Nanobody variants against a dinitrogenase iron-molybdenum cofactor biosynthesis protein

Target, a bacterial dinitrogenase iron-molybdenum cofactor biosynthesis protein: MREKRVLIPIFREEVHPRFDRAGEILVVAFSGDGQPLERKILLLAQPSADEICDHVLRERITHVICGAIEEEYYHYLRWKRIDVLDFVAGPFEEVLARFTRGEAKSGDVLFARKDVHE

Starting binder, a nanobody numbered sequentially along its chain: EVQLLESGGGEVQPGGSLRLSCAASGSSIINSWLSWYRQAPGKQREWVSTIFTNGDANYAESVKGRFTISRDNAKNTLYLQMSSLRAEDTAVYYCARREVYDDYIISGSRYWGQGTLVTVKP

Computed backbone of the complex, before any changes:
Amino acid sequence: MREKRVLIPIFREEVHPRFDRAGEILVVAFSGDGQPLERKILLLAQPSADEICDHVLRERITHVICGAIEEEYYHYLRWKRIDVLDFVAGPFEEVLARFTRGEAKSGDVLFARKDVHE
Amino acid sequence: EVQLLESGGGEVQPGGSLRLSCAASGSSIINSWLSWYRQAPGKQREWVSTIFTNGDANYAESVKGRFTISRDNAKNTLYLQMSSLRAEDTAVYYCARREVYDDYIISGSRYWGQGTLVTVKP
Repeated sequence: MREKRVLIPIFREEVHPRFDRAGEILVVAFSGDGQPLERKILLLAQPSADEICDHVLRERITHVICGAIEEEYYHYLRWKRIDVLDFVAGPFEEVLARFTRGEAKSGDVLFARKDVHE
Repeated sequence: EVQLLESGGGEVQPGGSLRLSCAASGSSIINSWLSWYRQAPGKQREWVSTIFTNGDANYAESVKGRFTISRDNAKNTLYLQMSSLRAEDTAVYYCARREVYDDYIISGSRYWGQGTLVTVKP
């Protein structure tokens, strides 16, 4: 049960649709049991995939959760042994909740349900 | 200063092979990640392959199994061996170089060559 450190490029309250276009990144650390240990938002002077990748290393990130990511950066992160969950959309709080339950995966689209026909 | 010059492009039949070279000057490539990109007419530039400082290589799905990237640090040169070429491989191929420090990306350190044309006849 290892500590997990998650980086999410964000826009407002959602996962940013483009890894390389985000101006803010959310960093959250969890214990192996899913207990929150640390949470912060880092502001980027300008959108930069290079700068986000630098933060991945500096923050000892274990998992990146993002929207669309260019194939070069995906392979770079995997080469550094970072787990990448790409093509994720929706509120980052819902993504984090699924992550702590071991249910988050690439391609998740997590928007509020409409219960009009219940 | 840092310059990259591609060579080895040309015209080839489907199923054929070509070997591209990229000569680097200005500084040693020993602490560089080296990549190939390509751009077909009317399309965006796409990543093809990267070789890291330790010789590990990654490939785009579209070329995996057909292309092999390699580097010769002593000759300051990057190579791309292309086999089983198809019409969709027709593009201008660019080499790219990114400087790293202890495997950290140095922001703003990417350099591009001028490109070499590969044409695969229909």

All structures and changes in binding here are predictions, not measurements.

1. Is p.Asp103Gly, in the binder's CDR3 loop, predicted to improve or worsen binding? Result: Worsen it, so the starting design remains the running best. Binder Asp103 rests against target Trp79, whereas the glycine variant yields no reliable pose. Removing the side chain may cost that contact and loosen the loop, but without a dependable structure this is conjecture.

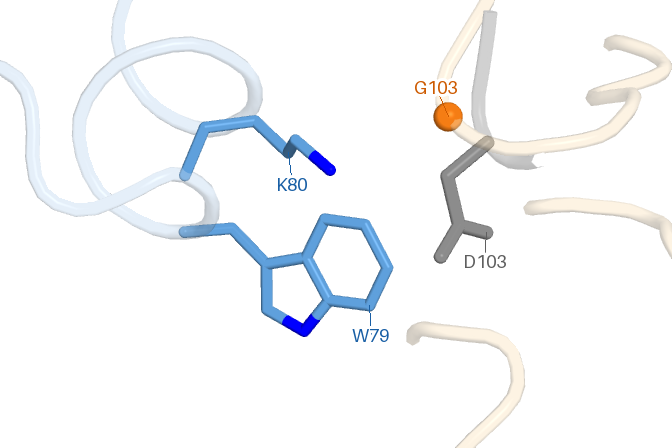
The p.Asp103Gly site with target Trp79 and Lys80; close-ups show old side chains in gray, new ones in orange and target residues in blue. Here and below, any dashes link polar atoms that lie close in one sampled model; the text goes by what most predictions agree on, which may be fewer bonds.

2. True or false: p.Thr50His+p.Asn58Leu, both in CDR2, changes predicted binding very little. Result: True, and neither edit is kept. Binder Thr50 only grazes target Glu72, and His50 finds no lasting partner. Leucine at 58 still packs against target His75 but cannot make asparagine's hydrogen bond to its backbone. Elsewhere, hydrogen bonds to target Glu72 and Trp79 disappear while the CDR3 backbone gains others to target Asp50 and Tyr76, so gains and losses may cancel.

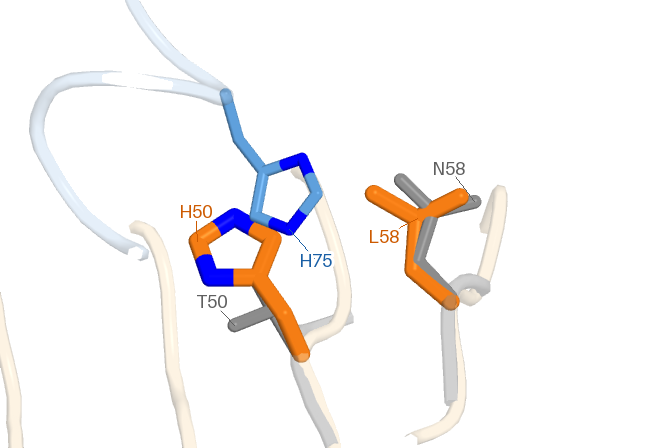
The p.Thr50His+p.Asn58Leu edits with target His75, the old binder overlaid on the new pose.

3. Is the p.Asn58Ala+p.Tyr104Arg variant, edited in CDR2 and CDR3, expected to bind more tightly than the running best? Result: Yes, and it becomes the running best. Binder Ala58 stays against target His75 without the hydrogen bond, and binder Arg104 lies on target Leu57 as the tyrosine did. The backbone of binder Gly108 gains a hydrogen bond to target Asp50. Arginine's long stem can pack while its charge may suit this acidic surface, but the two edits cannot be credited separately.

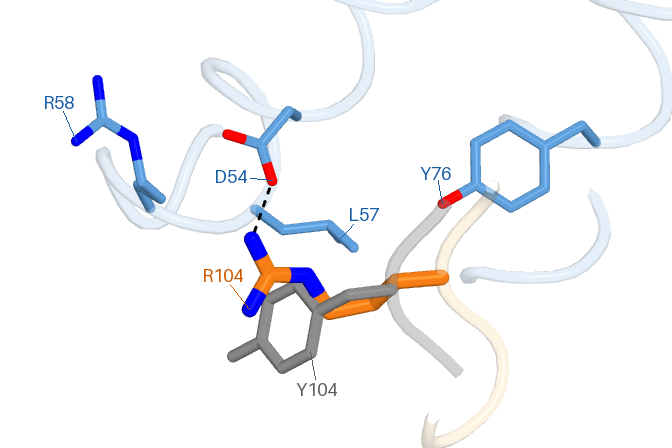
The p.Tyr104Arg edit with target Asp54, Leu57, Arg58 and Tyr76.

4. Does p.Thr53Ser+p.Ser107Pro, in CDR2 and CDR3, improve or worsen modelled binding? Result: It improves it greatly, and both edits carry forward. Binder position 53 gives up a marginal contact with target Trp79. Where binder Ser107 only skims target Ser48 and Asp50, Pro107 sits against Asp50 and Glu51 on a target helix. Framework contacts with target Glu71 and Glu72 also grow, although binder Arg104 comes near the similarly charged target Lys80. Proline plausibly adds packing surface and stiffens the loop, though this pair does not isolate it.

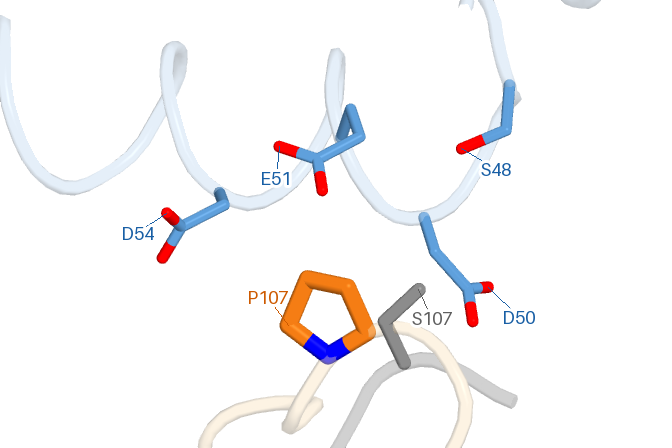
The p.Ser107Pro edit with target Ser48, Asp50, Glu51 and Asp54.

5. True or false: compared with the running best, p.Phe52Tyr in CDR2 changes computed binding very little. Result: False; predicted binding improves, and this variant takes over as the running best. Either ring packs against target Tyr76 and Trp79, and the added hydroxyl shows no hydrogen bond to the target. Binder Arg104 is no longer close to target Lys80, which may ease repulsion, but hydrogen bonds to target Tyr73 and Asp50 also vanish. The contacts do not clearly explain the gain.

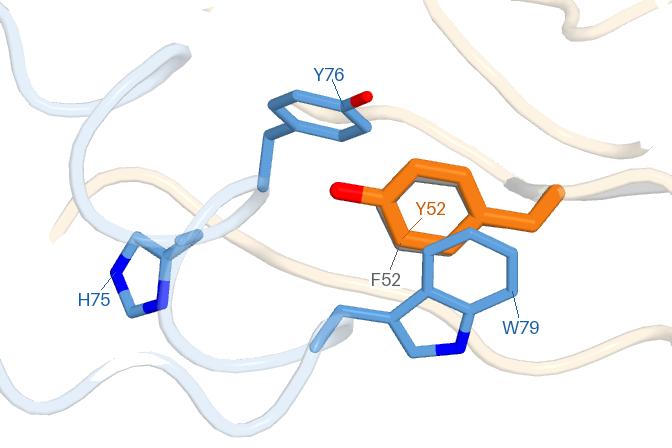
The p.Phe52Tyr edit with target His75, Tyr76 and Trp79.

6. Is the CDR3 variant p.Pro107His predicted to bind more tightly than the running best? Result: No; predicted binding is far weaker, and proline stays. Binder Pro107 nestles against target Asp50, Glu51 and Asp54, whereas histidine merely brushes Glu51. Salt bridges from binder Arg98 to target Glu72 and from binder Arg110 to target Asp50 are also lost. This suggests that the compact, rigid proline both fits the helix and positions its neighbours in the loop.

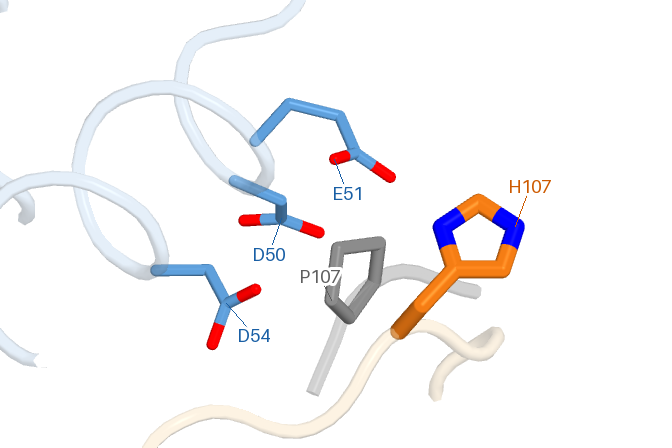
The p.Pro107His edit with target Asp50, Glu51 and Asp54.

7. Can you tell whether p.Asp56Gly+p.Ile105Leu, in CDR2 and CDR3, improves or worsens predicted binding? Result: It worsens it, and both edits are dropped. Binder Asp56 packs against target Trp79 and hydrogen-bonds to it, while glycine does neither. Binder Leu105 preserves isoleucine's packing on target Asp50, Tyr73 and Tyr76, along with its backbone hydrogen bond to Tyr76. Position 56 looks the likelier cause, although the edits come together and binder Arg98 also loses its salt bridge to target Glu72.

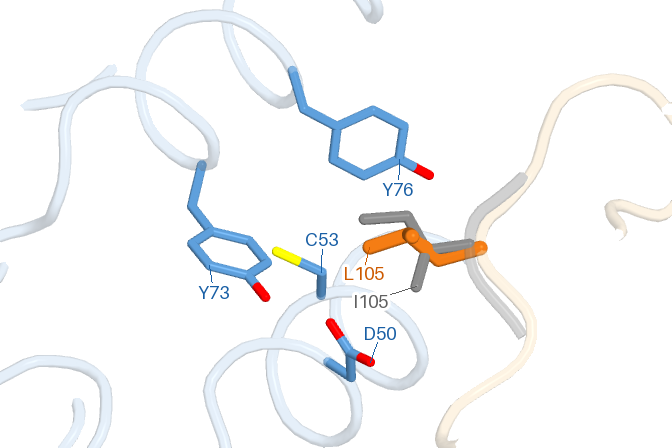
The p.Ile105Leu edit with target Asp50, Cys53, Tyr73 and Tyr76.

8. True or false: p.Tyr59Ser+p.Ile105His, in CDR2 and CDR3, leaves modelled binding nearly unchanged. Result: False; modelled binding deteriorates sharply, and the running best stands. Binder position 59 hardly reaches target His75 with either side chain. Binder His105 keeps contact with target Asp50 but loses target Tyr73 and Tyr76, backbone hydrogen bond included. Binder Arg98 and Pro107 shed contacts too. A polar ring probably suits this tyrosine-lined patch less than a branched hydrocarbon does, though the serine may share the blame.

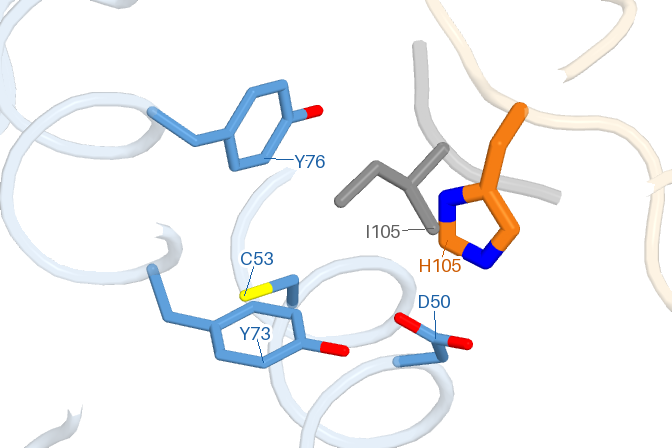
The p.Ile105His edit with target Asp50, Cys53, Tyr73 and Tyr76.

9. Is the CDR3 variant p.Gly108Asp+p.Arg110Glu expected to bind more tightly than the running best? Result: No; it is predicted to bind much more weakly and is set aside. Binder Arg110 forms salt bridges with target Asp50 and Glu72 and a hydrogen bond with target Tyr73. Glutamate forfeits all of these and puts a negative charge near Asp50. Binder Asp108, like the glycine before it, only grazes that same target residue. Lost charge pairing and added repulsion are the likely reasons.

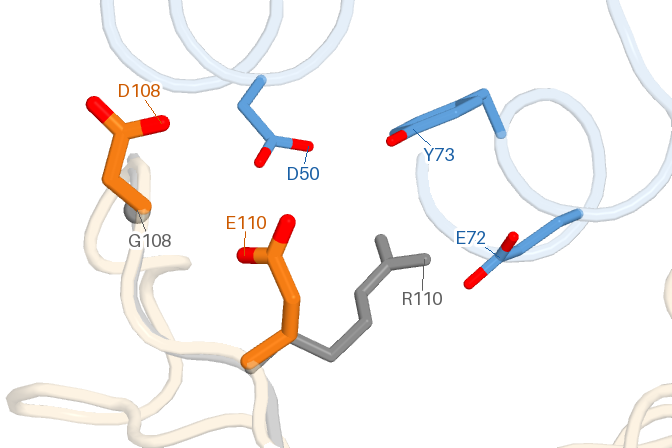
The p.Gly108Asp+p.Arg110Glu edits with target Asp50, Glu72 and Tyr73.

10. Does the CDR2 edit p.Asp56Gly on its own improve or worsen computed binding? Result: It worsens it, so aspartate is retained. The hydrogen bond and packing with target Trp79 disappear again, this time with no change elsewhere, which suggests that they matter in themselves. This edit could therefore account for the decline in variant 7, although the effect of leucine alone at binder position 105 remains unknown.

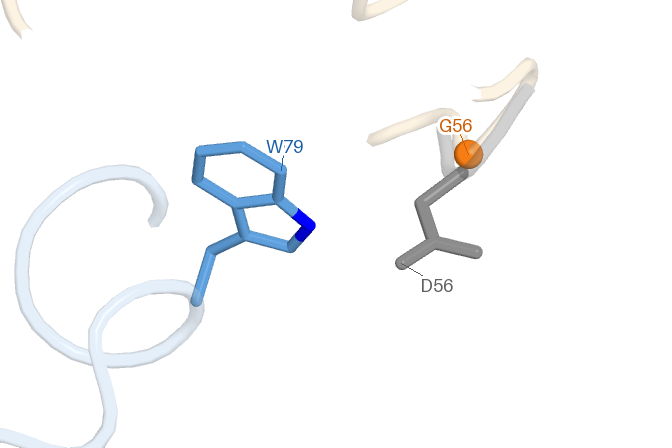
The p.Asp56Gly site with target Trp79.

11. True or false: p.Asp56Met, at the same CDR2 position, makes little difference to predicted binding. Result: False; predicted binding deteriorates, and the edit is not kept. Methionine still lies against target Trp79, but the hydrogen bond is gone, as is the salt bridge between binder Arg110 and target Asp50. Taken with the glycine variant, this implies that packing alone is not enough, and that the tryptophan's ring NH favors a good acceptor such as aspartate.

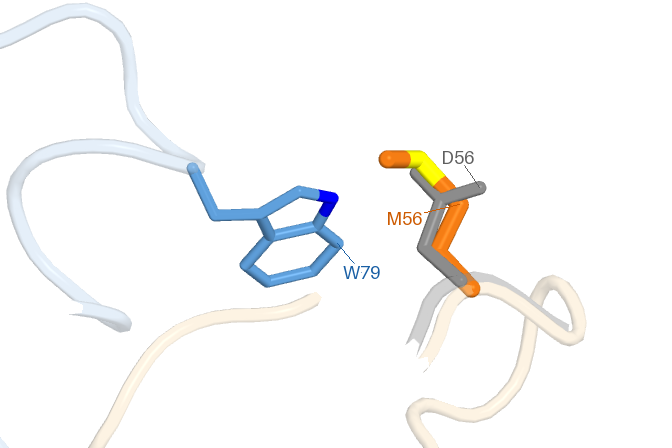
The p.Asp56Met edit with target Trp79.

12. Is the p.Tyr52Lys+p.Arg104Leu variant, edited in CDR2 and CDR3, predicted to bind more tightly than the running best? Result: No; computed binding is far weaker, and neither edit carries forward. Binder Lys52 reaches target Trp79 but not Tyr76, and binder Asp56 and Asp103 both lose their hold on that tryptophan. Binder Leu104 maintains the contact with target Leu57. A flexible, charged chain at 52 may unsettle the aromatic cluster, though losing the charge at 104 could also contribute.

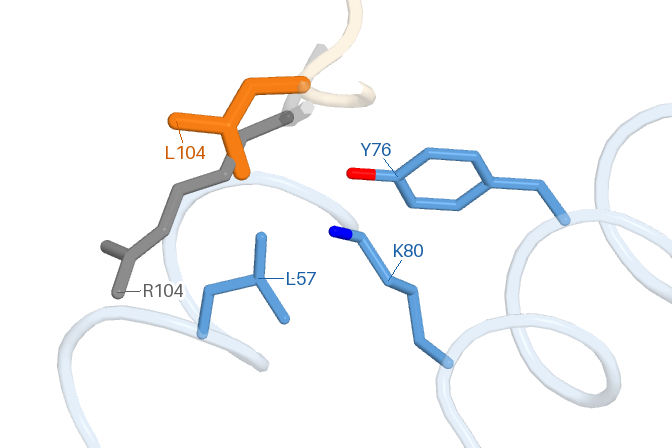
The p.Arg104Leu edit with target Leu57, Tyr76 and Lys80.

13. Can you tell whether p.Tyr59Phe in CDR2 improves or worsens modelled binding? Result: Neither; it looks neutral, and the running best is unchanged. Both rings make only glancing contact with target His75, and no other contact shifts. The hydroxyl at this peripheral binder position appears to add little.

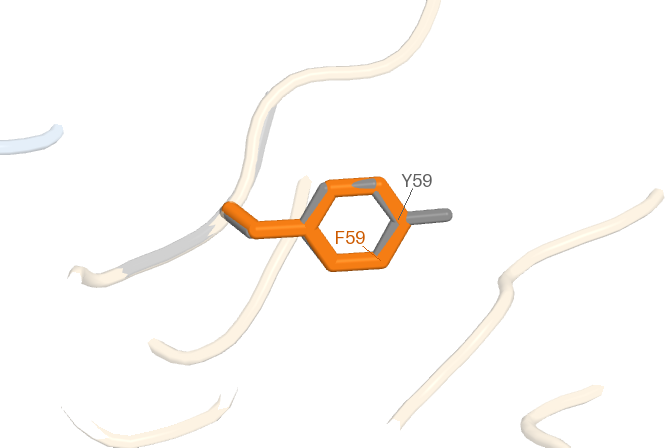
The p.Tyr59Phe edit, with no target residue near enough to be drawn.

14. True or false: compared with the running best, p.Arg104Asn in CDR3 changes predicted binding very little. Result: True, so arginine stays. Binder Asn104 still meets target Leu57 and adds a hydrogen bond to target Lys80. Binder Arg98 gains one to target Tyr73, and binder Ile105 picks up target Cys53. These extra contacts bring no clear predicted benefit, but a positive charge at 104 seems dispensable.

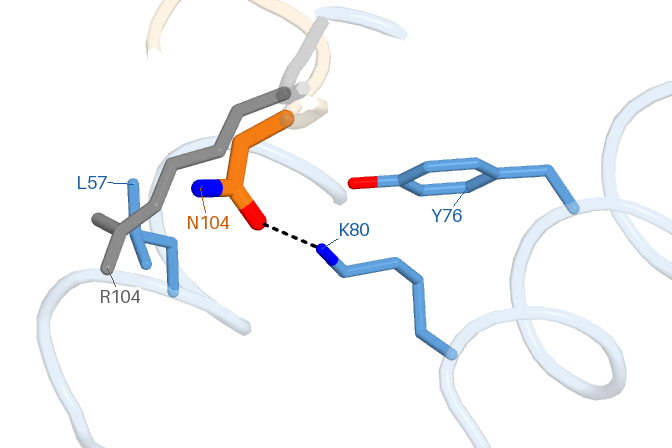
The p.Arg104Asn edit with target Leu57, Tyr76 and Lys80.

15. Is the CDR2 variant p.Asn54Tyr expected to bind more tightly than the running best? Result: No; predicted binding is weaker, and the edit is dropped. Binder Asn54 lightly touches target Trp79, while the larger tyrosine settles on no target residue. Binder Arg98 gains a hydrogen bond to target Tyr73, so the contacts explain the decline poorly. Asparagine may simply suit the shape of the loop better.

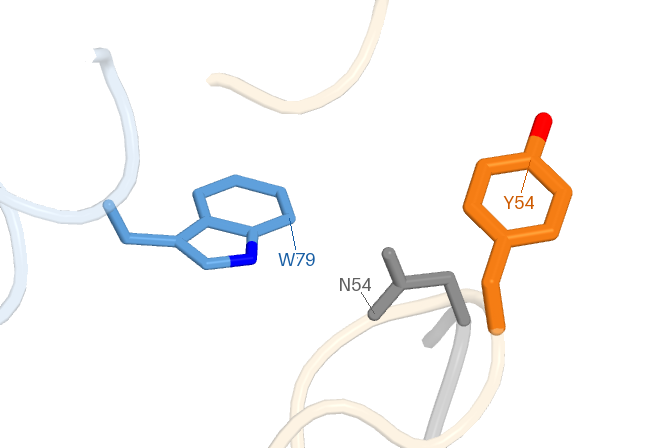
The p.Asn54Tyr edit with target Trp79.

16. Does p.Tyr52Phe+p.Pro107Lys, in CDR2 and CDR3, improve or worsen computed binding? Result: It worsens it greatly, and the running best holds. Binder Phe52 still packs against target Tyr76 and Trp79, but it undoes the favorable edit of variant 5. Binder Lys107 trades proline's packing for a salt bridge to target Glu51, while binder Ile105 loses target Asp50, Tyr73 and its backbone hydrogen bond to target Tyr76. Both edits may contribute; as with histidine, replacing the proline seems to disturb the surrounding loop.

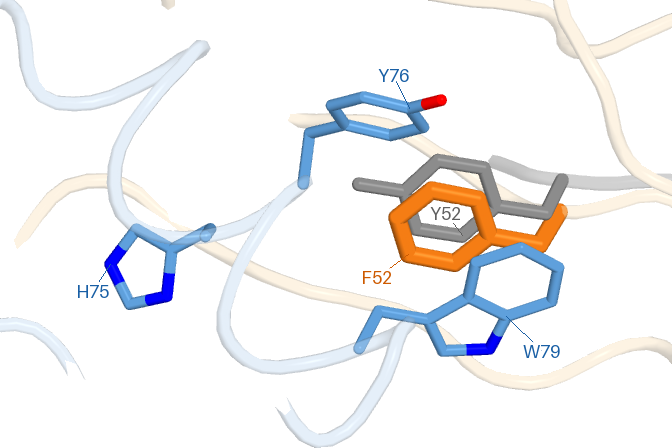
The p.Tyr52Phe edit with target His75, Tyr76 and Trp79.

The overall best is variant 5, which carries p.Phe52Tyr+p.Thr53Ser+p.Asn58Ala+p.Tyr104Arg+p.Ser107Pro. It is predicted to bind far better than the starting design, with a confidently modelled interface.

Its sequence: EVQLLESGGGEVQPGGSLRLSCAASGSSIINSWLSWYRQAPGKQREWVSTIYSNGDAAYAESVKGRFTISRDNAKNTLYLQMSSLRAEDTAVYYCARREVYDDRIIPGSRYWGQGTLVTVKP

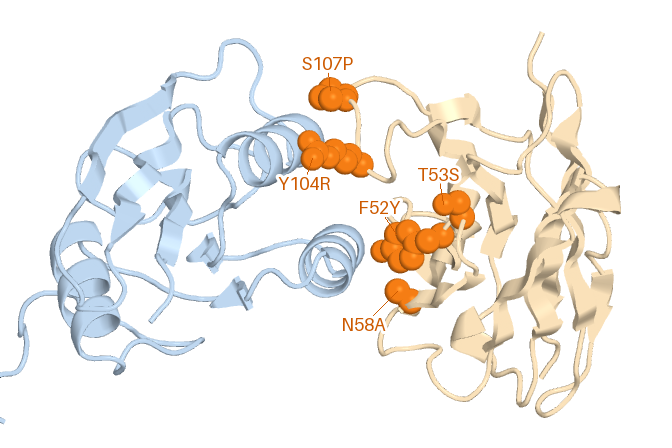
The whole final complex, with the target in pale blue, the binder in pale orange and side chains that differ from the start as orange spheres.

The predictions favor a binder that serves both an aromatic and an acidic patch on the target's helices. Around target Tyr73, Tyr76 and Trp79, they favor a ring at binder position 52, tyrosine over phenylalanine, and a branched hydrophobic residue such as isoleucine at 105. They also favor a hydrogen-bonding aspartate at 56. Facing target Asp50, Glu51, Asp54 and Glu72, they favor proline at 107 for packing and arginine at 110 for salt bridges.

Binder Trp33, Arg98 and the framework residues Tyr37, Trp47 and Glu61 also carry the modelled interface, though no variant edits them. Position 58 can manage with a small alanine, 59 accepts tyrosine or phenylalanine, and 104 accepts arginine or asparagine.

The predictions argue against glycine at binder positions 56 or 103, methionine at 56, tyrosine at 54 and histidine at 107. On the less certain evidence of paired edits, they also disfavor lysine at 52 or 107, histidine at 105, and acidic side chains at 108 and 110, beside the target's own negative charges.